A minibinder for a periplasmic heavy metal sensor

The target was a periplasmic heavy metal sensor from Elstera, or possibly one domain of it. Its site combined a hydrophobic helical surface with several arginines and proline-rich loops.

Target sequence: MVSVAGNLFLGGLLVGSELRRPPKPPFGPPEMMIEQLATRLSAADQAVLNGVMAEVRERFRTSRATIERAKAATADILAQEPLDLARLRQSVIEIDAQMQTVGKGITDSLVGSAEKLSPEGRAFVADLLRRPPPLPPR

Starting binder, 68 residues: GEEEEEEEELSEEEQDRKDYEFAKDFAAYQYRRALKAAEESGDGPLEQARRIAAALMLLIDLVFPGLP

Computed backbone of the complex, before any changes:
């Protein structure tokens, strides 16, 4: 349920991008996207976007720790003799639930930031979502 | 004095790198879920799953801008 809502949000953004046949802007490296953020947007919009990026970064930090602990618990179950299949199944279900919680949190942060952006700020984000697939890693 | 930095959860840069790798695992997780849902829906949803993954990778690159 929660994971379905997160997927529908991200899927909706992607589908909307497809339906609005935009020009094909050149897709540059991430440093260029940050420079465009700094030069195209008002200080208020920049603060909103920087704040949501900090929120998402912190969520990845805390979620990594939580999921690492859950994976360690699964590894402990796998190492036991005899193998307890019911516990194993439950431990994998817990990892999946935590991944879904990460998605919900990110979705909530992104939607909340969209409410605070000016129309120009929202247009900038929409342009980013319309870009072609990313270039190879740097 | 360098051992403390490794135990202090690695430098902030190294912690960001680990978080970035986790974020990529999260993006892969979301891609696989979208792909499974797309297979149940029939034709064309594979491209939508790929677009979702690309959007997540763009987000991750914006969140972790200093990582090559």

All complexes described here were modeled, and the binding outcomes were predicted from them rather than measured.

Initially, the binder's first helix set Phe22, Ala23 and Phe26 against target Phe60, while nearby acidic residues paired with target Arg57, Arg61 and Arg64. Its second helix brought aliphatic side chains to target Met33, Met53 and Phe60. Each trial made substitutions in the baseline, the best binder so far, and was compared with it.

Trial 1, Asp19Asn with Val63Gly, gave a far poorer predicted binder. Asp19 had formed salt bridges with target Arg61 and Arg64, and Val63 had rested against target Met53, Val56 and Arg57. No reliable pose emerged, but lost charge, lost packing and glycine's flexibility within a helix were all plausible causes.

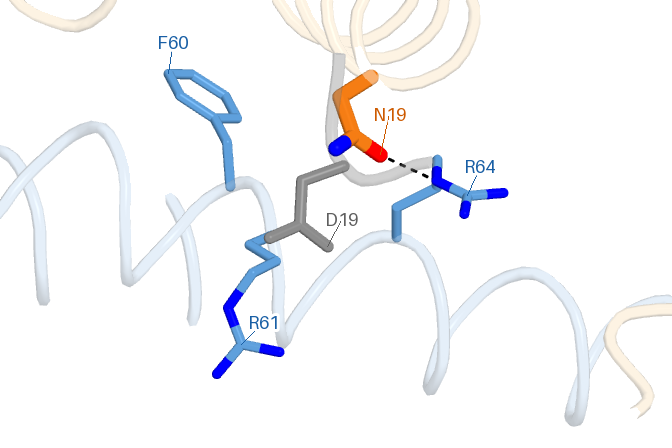
Asp19Asn beside target Phe60, Arg61 and Arg64, with the old side chain gray, the new one orange and target residues blue. Throughout, dashed lines are the polar contacts of just the one model drawn; only those that persist from model to model count as bonds in the text.

Trial 2, Leu59Phe with Pro68Lys, ranked far lower. Leu59 had touched target Met53 and Leu110, whereas the terminal Pro68 had no lasting contact. The variant could not be placed confidently; perhaps a rigid ring did not fit the leucine's space.

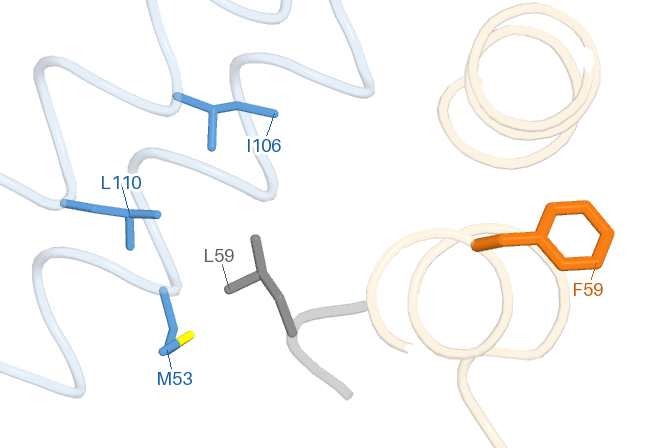
Leu59Phe, overlaid on the earlier pose, near target Met53, Ile106 and Leu110.

In trial 3, Glu47Ile and Ile60Thr were predicted to destabilize the complex greatly. Glu47 had no steady partner, but Ile60 had leaned on target Phe60. The smaller, polar threonine may have covered that ring poorly, although the new pose was uncertain.

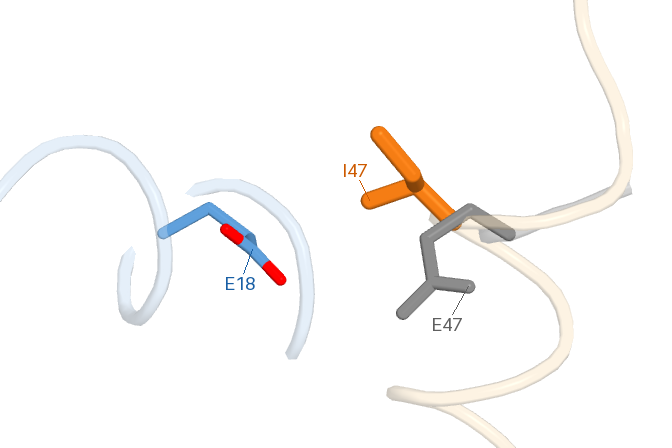
Glu47Ile, overlaid on the earlier pose, with target Glu18.

Trial 4, Arg50Tyr with Ile52Val, produced a better predicted binder, and both substitutions entered the baseline. Arg50, in the second helix, had made no steady contact. In a shifted pose, Tyr50 lay along target Pro133, Pro134 and Leu135 and hydrogen-bonded to the backbone there, while Val52 gave up the isoleucine's contact with target Gly11. Aromatic rings stack well on proline, making tyrosine the likelier contributor, though it was not tested alone.

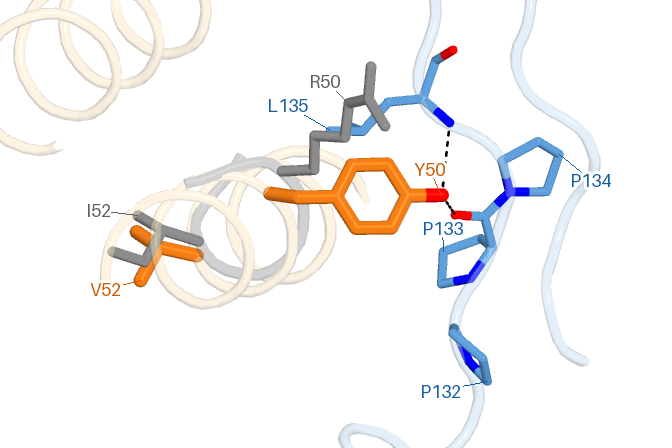
Arg50Tyr and Ile52Val by target Pro132 through Leu135, with the old binder overlaid on the new pose.

Trial 5 introduced Lys18Trp and Lys24Trp, and the variant was expected to be a much weaker binder. Trp18 still touched target Arg64, without the lysine's like charge, and Trp24 met the target's own Lys24. The binder shifted, gaining salt bridges to target Arg21 but separating its Ile60 from target Phe60. Peripheral gains may have come at the expense of central packing.

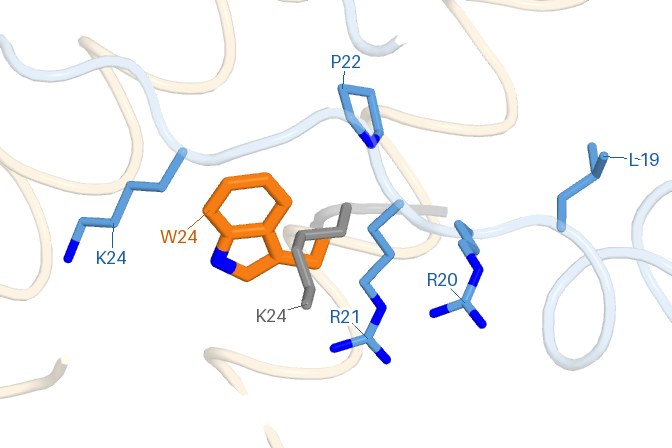
Lys24Trp beside target Arg20, Arg21 and Lys24.

Trial 6, Ala23Trp with Leu58Val, ranked lower. Where Ala23 had touched only target Phe60, Trp23 also reached Ser63, Met99 and their neighbors, but binder Phe22 lost those three partners. Val58 also let go of target Met33. The tryptophan seemed largely to displace existing packing.

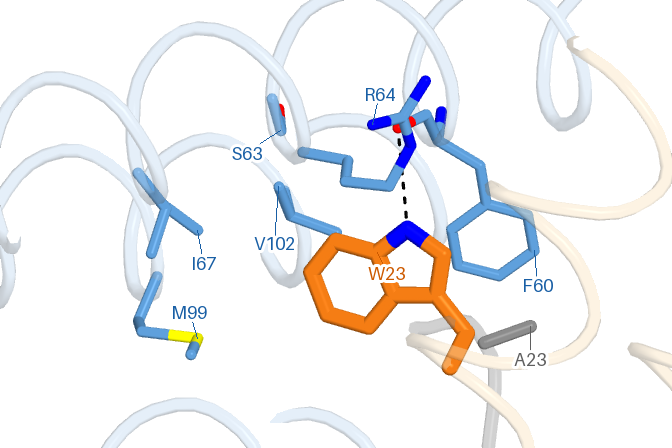
Ala23Trp among target Phe60, Ser63, Ile67 and Met99.

With Asp19Asn and Leu62Val, the trial 7 variant was predicted to bind more weakly. Asn19 offered a hydrogen bond to target Arg64 in place of the salt bridges, and binder Asp16 lost its pairing with target Arg61. The shorter Val62 kept target Met53 but lost Met33. As in trial 1, the charge at position 19 appeared useful, though its effect was not isolated.

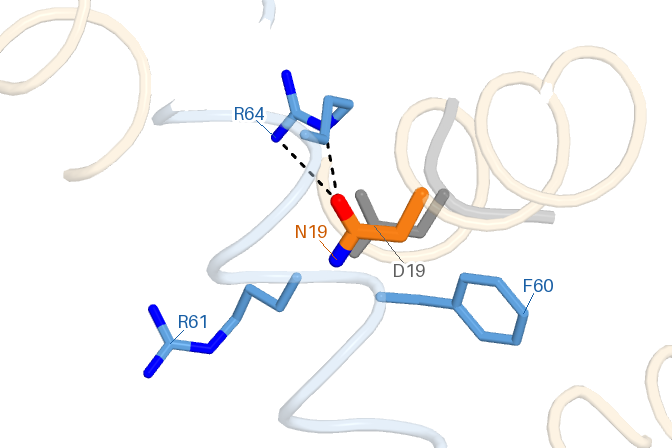
Asp19Asn with target Phe60, Arg61 and Arg64.

Trial 8 combined Phe22His and Phe26Tyr and ranked far lower. Both phenylalanines had covered target Phe60 and Met99, with Phe26 extending to target Val102, Gly103 and Ile106. The model gave no dependable arrangement, possibly because polar groups were costly to bury on this surface.

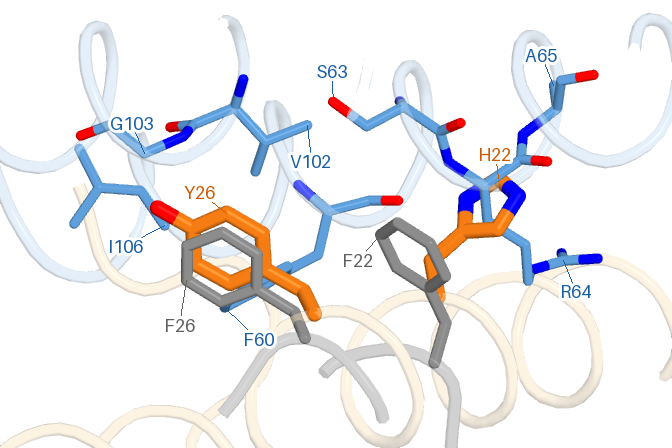
Phe22His and Phe26Tyr, overlaid on the earlier pose, near target Phe60, Arg64 and Ile106.

Phe22Arg and Ala55Leu, in trial 9, made a far poorer predicted binder. Ala55 had only grazed target Leu129, whereas Phe22 had lain against target Phe60, Arg64 and Ile67. The pose was unresolved, but an arginine there would presumably sacrifice aromatic packing and face a like charge.

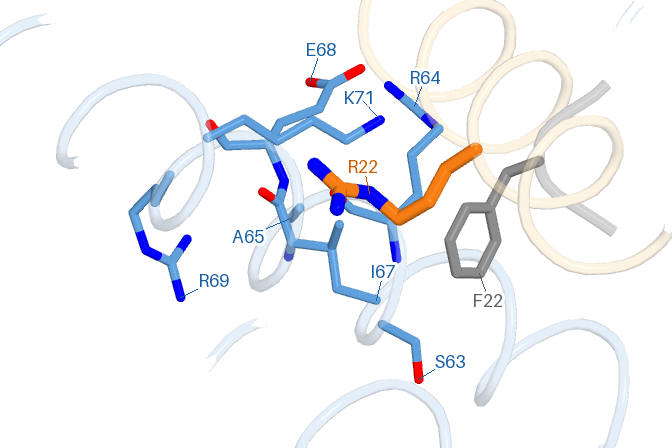
Phe22Arg, overlaid on the earlier pose, near target Ser63, Arg64 and Ile67.

In trial 10, Phe26Trp and Phe64Tyr were predicted to stabilize the complex, and both were kept. Trp26 retained the phenylalanine's partners and added a hydrogen bond to the backbone of target Met99. Its indole NH may have been better placed for bonding than the tyrosine hydroxyl of trial 8. Tyr64, in the binder's closing loop, stayed against target Arg57 and Phe60. As the pose adjusted, binder Glu12 paired with target Arg57 and binder Leu62 left target Met53.

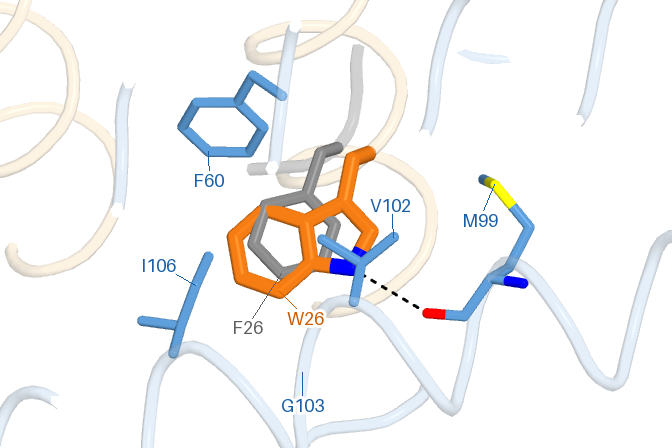
Phe26Trp among target Phe60, Met99, Val102, Gly103 and Ile106.

Trial 11, Met57Tyr with Asp61Pro, was expected to give a weaker binder. Position 57 still had no steady partner and position 61 still touched target Pro30, but binder Ile60 lost target Phe60. Proline, lacking a backbone NH, may have distorted the second helix.

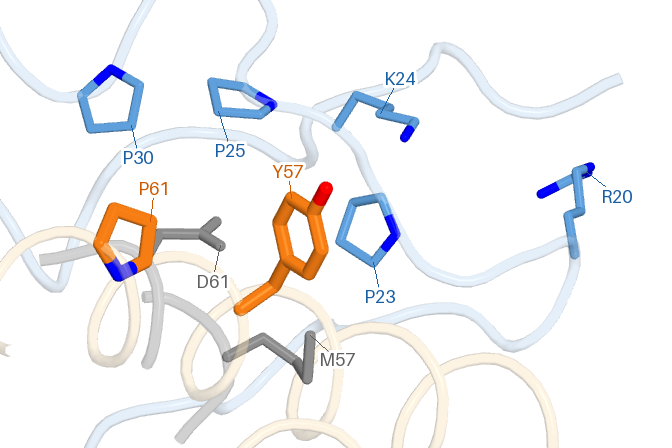
Met57Tyr and Asp61Pro with target Pro23, Pro25 and Pro30.

Trial 12, Phe22Asn with Ala23Ser, ranked far below the baseline. Both original residues had contacted target Phe60. Their small, polar replacements probably suited that ring poorly, and no trustworthy pose was found.

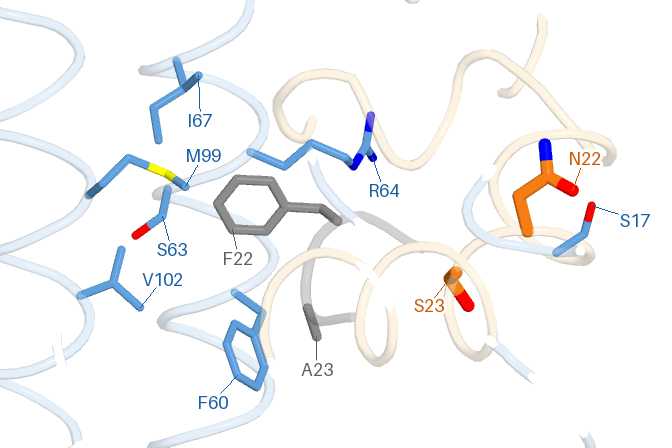
Phe22Asn and Ala23Ser, overlaid on the earlier pose, near target Phe60, Ile67 and Met99.

In trial 13, Phe22Gln and Tyr31Val were predicted to weaken binding greatly. Tyr31 had made no lasting target contact, so losing the Phe22 ring was the simpler explanation. With the pose uncertain, an effect of valine on the binder's own helix also remained possible.

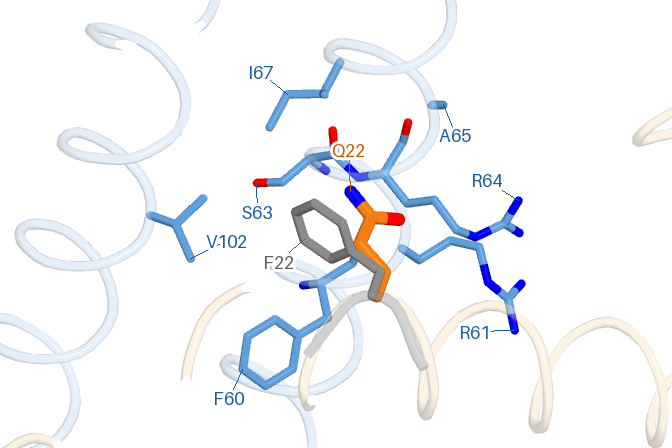
Phe22Gln, overlaid on the earlier pose, near target Phe60, Arg64 and Ile67.

Trial 14 paired Leu59Glu with Pro65Phe and yielded a much poorer predicted binder. Leu59 had met target Met53 and Leu110, and Pro65 had met target Ile34. No clear pose resulted; a carboxylate among nonpolar residues or a reshaped binder loop could have been responsible.

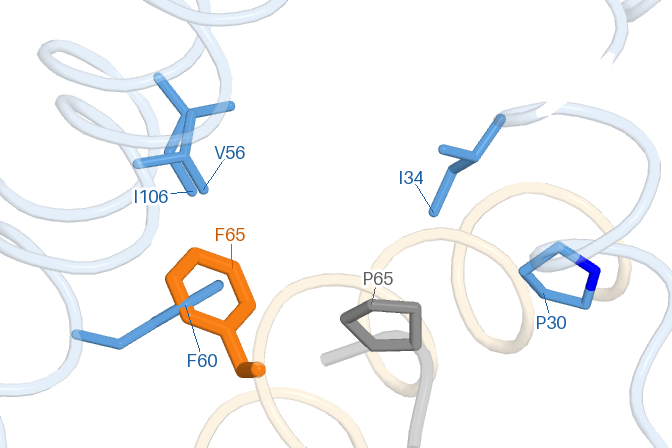
Pro65Phe, overlaid on the earlier pose, near target Pro30, Ile34 and Phe60.

Trial 15, Lys36His with Leu62Met, ranked about level with the baseline, which was retained. Position 36 had no steady contact before or after. Met62 exchanged the leucine's packing against target Met33 for glancing contacts with target Met53 and Leu128, suggesting some tolerance there.

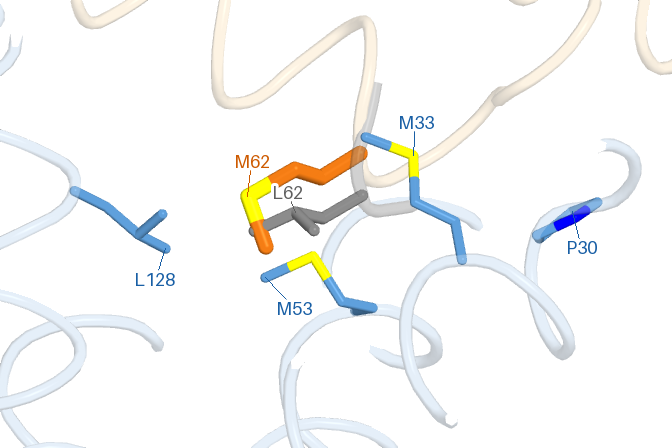
Leu62Met with target Pro30, Met33, Met53 and Leu128.

With Tyr29Trp and Gln48Glu, the trial 16 variant was predicted to bind more tightly and became the baseline. Tyr29, in the first helix, had touched target Met99 and hydrogen-bonded to target Asp96. Trp29 surrendered that bond but covered both Met99 and Gln100 of the target. The broader ring may have repaid the loss, although position 48, despite making no steady contact, could also have contributed.

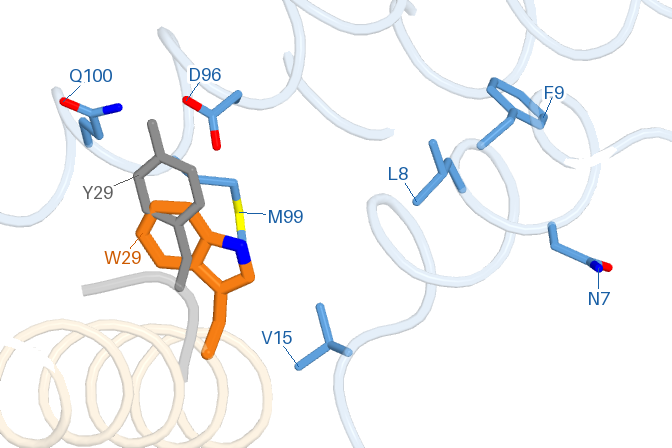
Tyr29Trp beside target Asp96, Met99 and Gln100.

In trial 17, Arg33Lys and Ala55Arg left predicted binding essentially unchanged and were not adopted. Lys33 preserved the salt bridge to target Asp96. Where alanine had only brushed the target, Arg55 hydrogen-bonded to the backbone of target Leu129 and Arg131. However, the shifted pose brought binder Asp61 near target Glu31, and repulsion may have offset the new bonds.

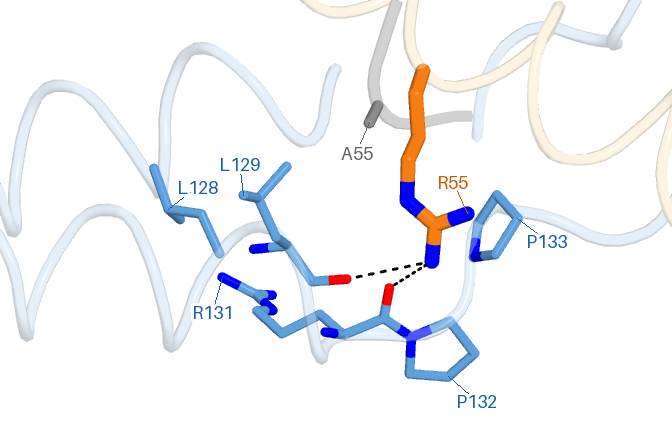
Ala55Arg beside target Leu128, Leu129 and Arg131.

The best design was therefore that of trial 16, which ranked far above the start and had a confidently modeled interface. It carried Phe26Trp, Tyr29Trp, Gln48Glu, Arg50Tyr, Ile52Val and Phe64Tyr.

Final binder: GEEEEEEEELSEEEQDRKDYEFAKDWAAWQYRRALKAAEESGDGPLEEAYRVAAALMLLIDLVYPGLP

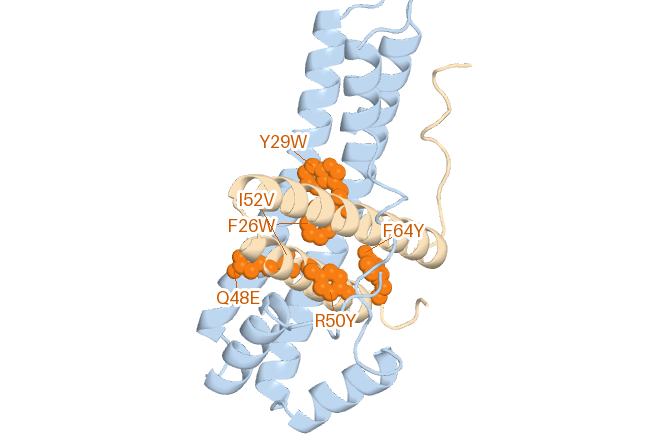
The final complex, with the target pale blue, the binder pale orange and side chains that differ from the start as orange spheres.

For this target, the predictions favored an aromatic face on the binder's first helix: Phe22 against target Phe60 and Ile67, Trp26 spanning target Phe60 and Met99, and Trp29 over target Met99 and Gln100. They favored complementary charges on either side, with binder Asp16 and Asp19 facing the target's arginines and a basic residue at 33 facing target Asp96. On the second helix, the preferred design kept aliphatic Leu58, Leu59, Ile60 and Val63 against the target's Met33, Met53 and Phe60 surface and laid Tyr50 against target Pro23 and Pro133. An aromatic residue at binder position 64 covered target Arg57 and Phe60.

Because substitutions came in pairs, individual rules remained inferences. The predictions argued against polar replacements at binder positions 22, 59 and 60, neutralizing Asp19, shrinking the aliphatic contacts, adding bulk at 23 or 59, and placing proline in the second helix. New contacts were not favored when they displaced packing around target Phe60.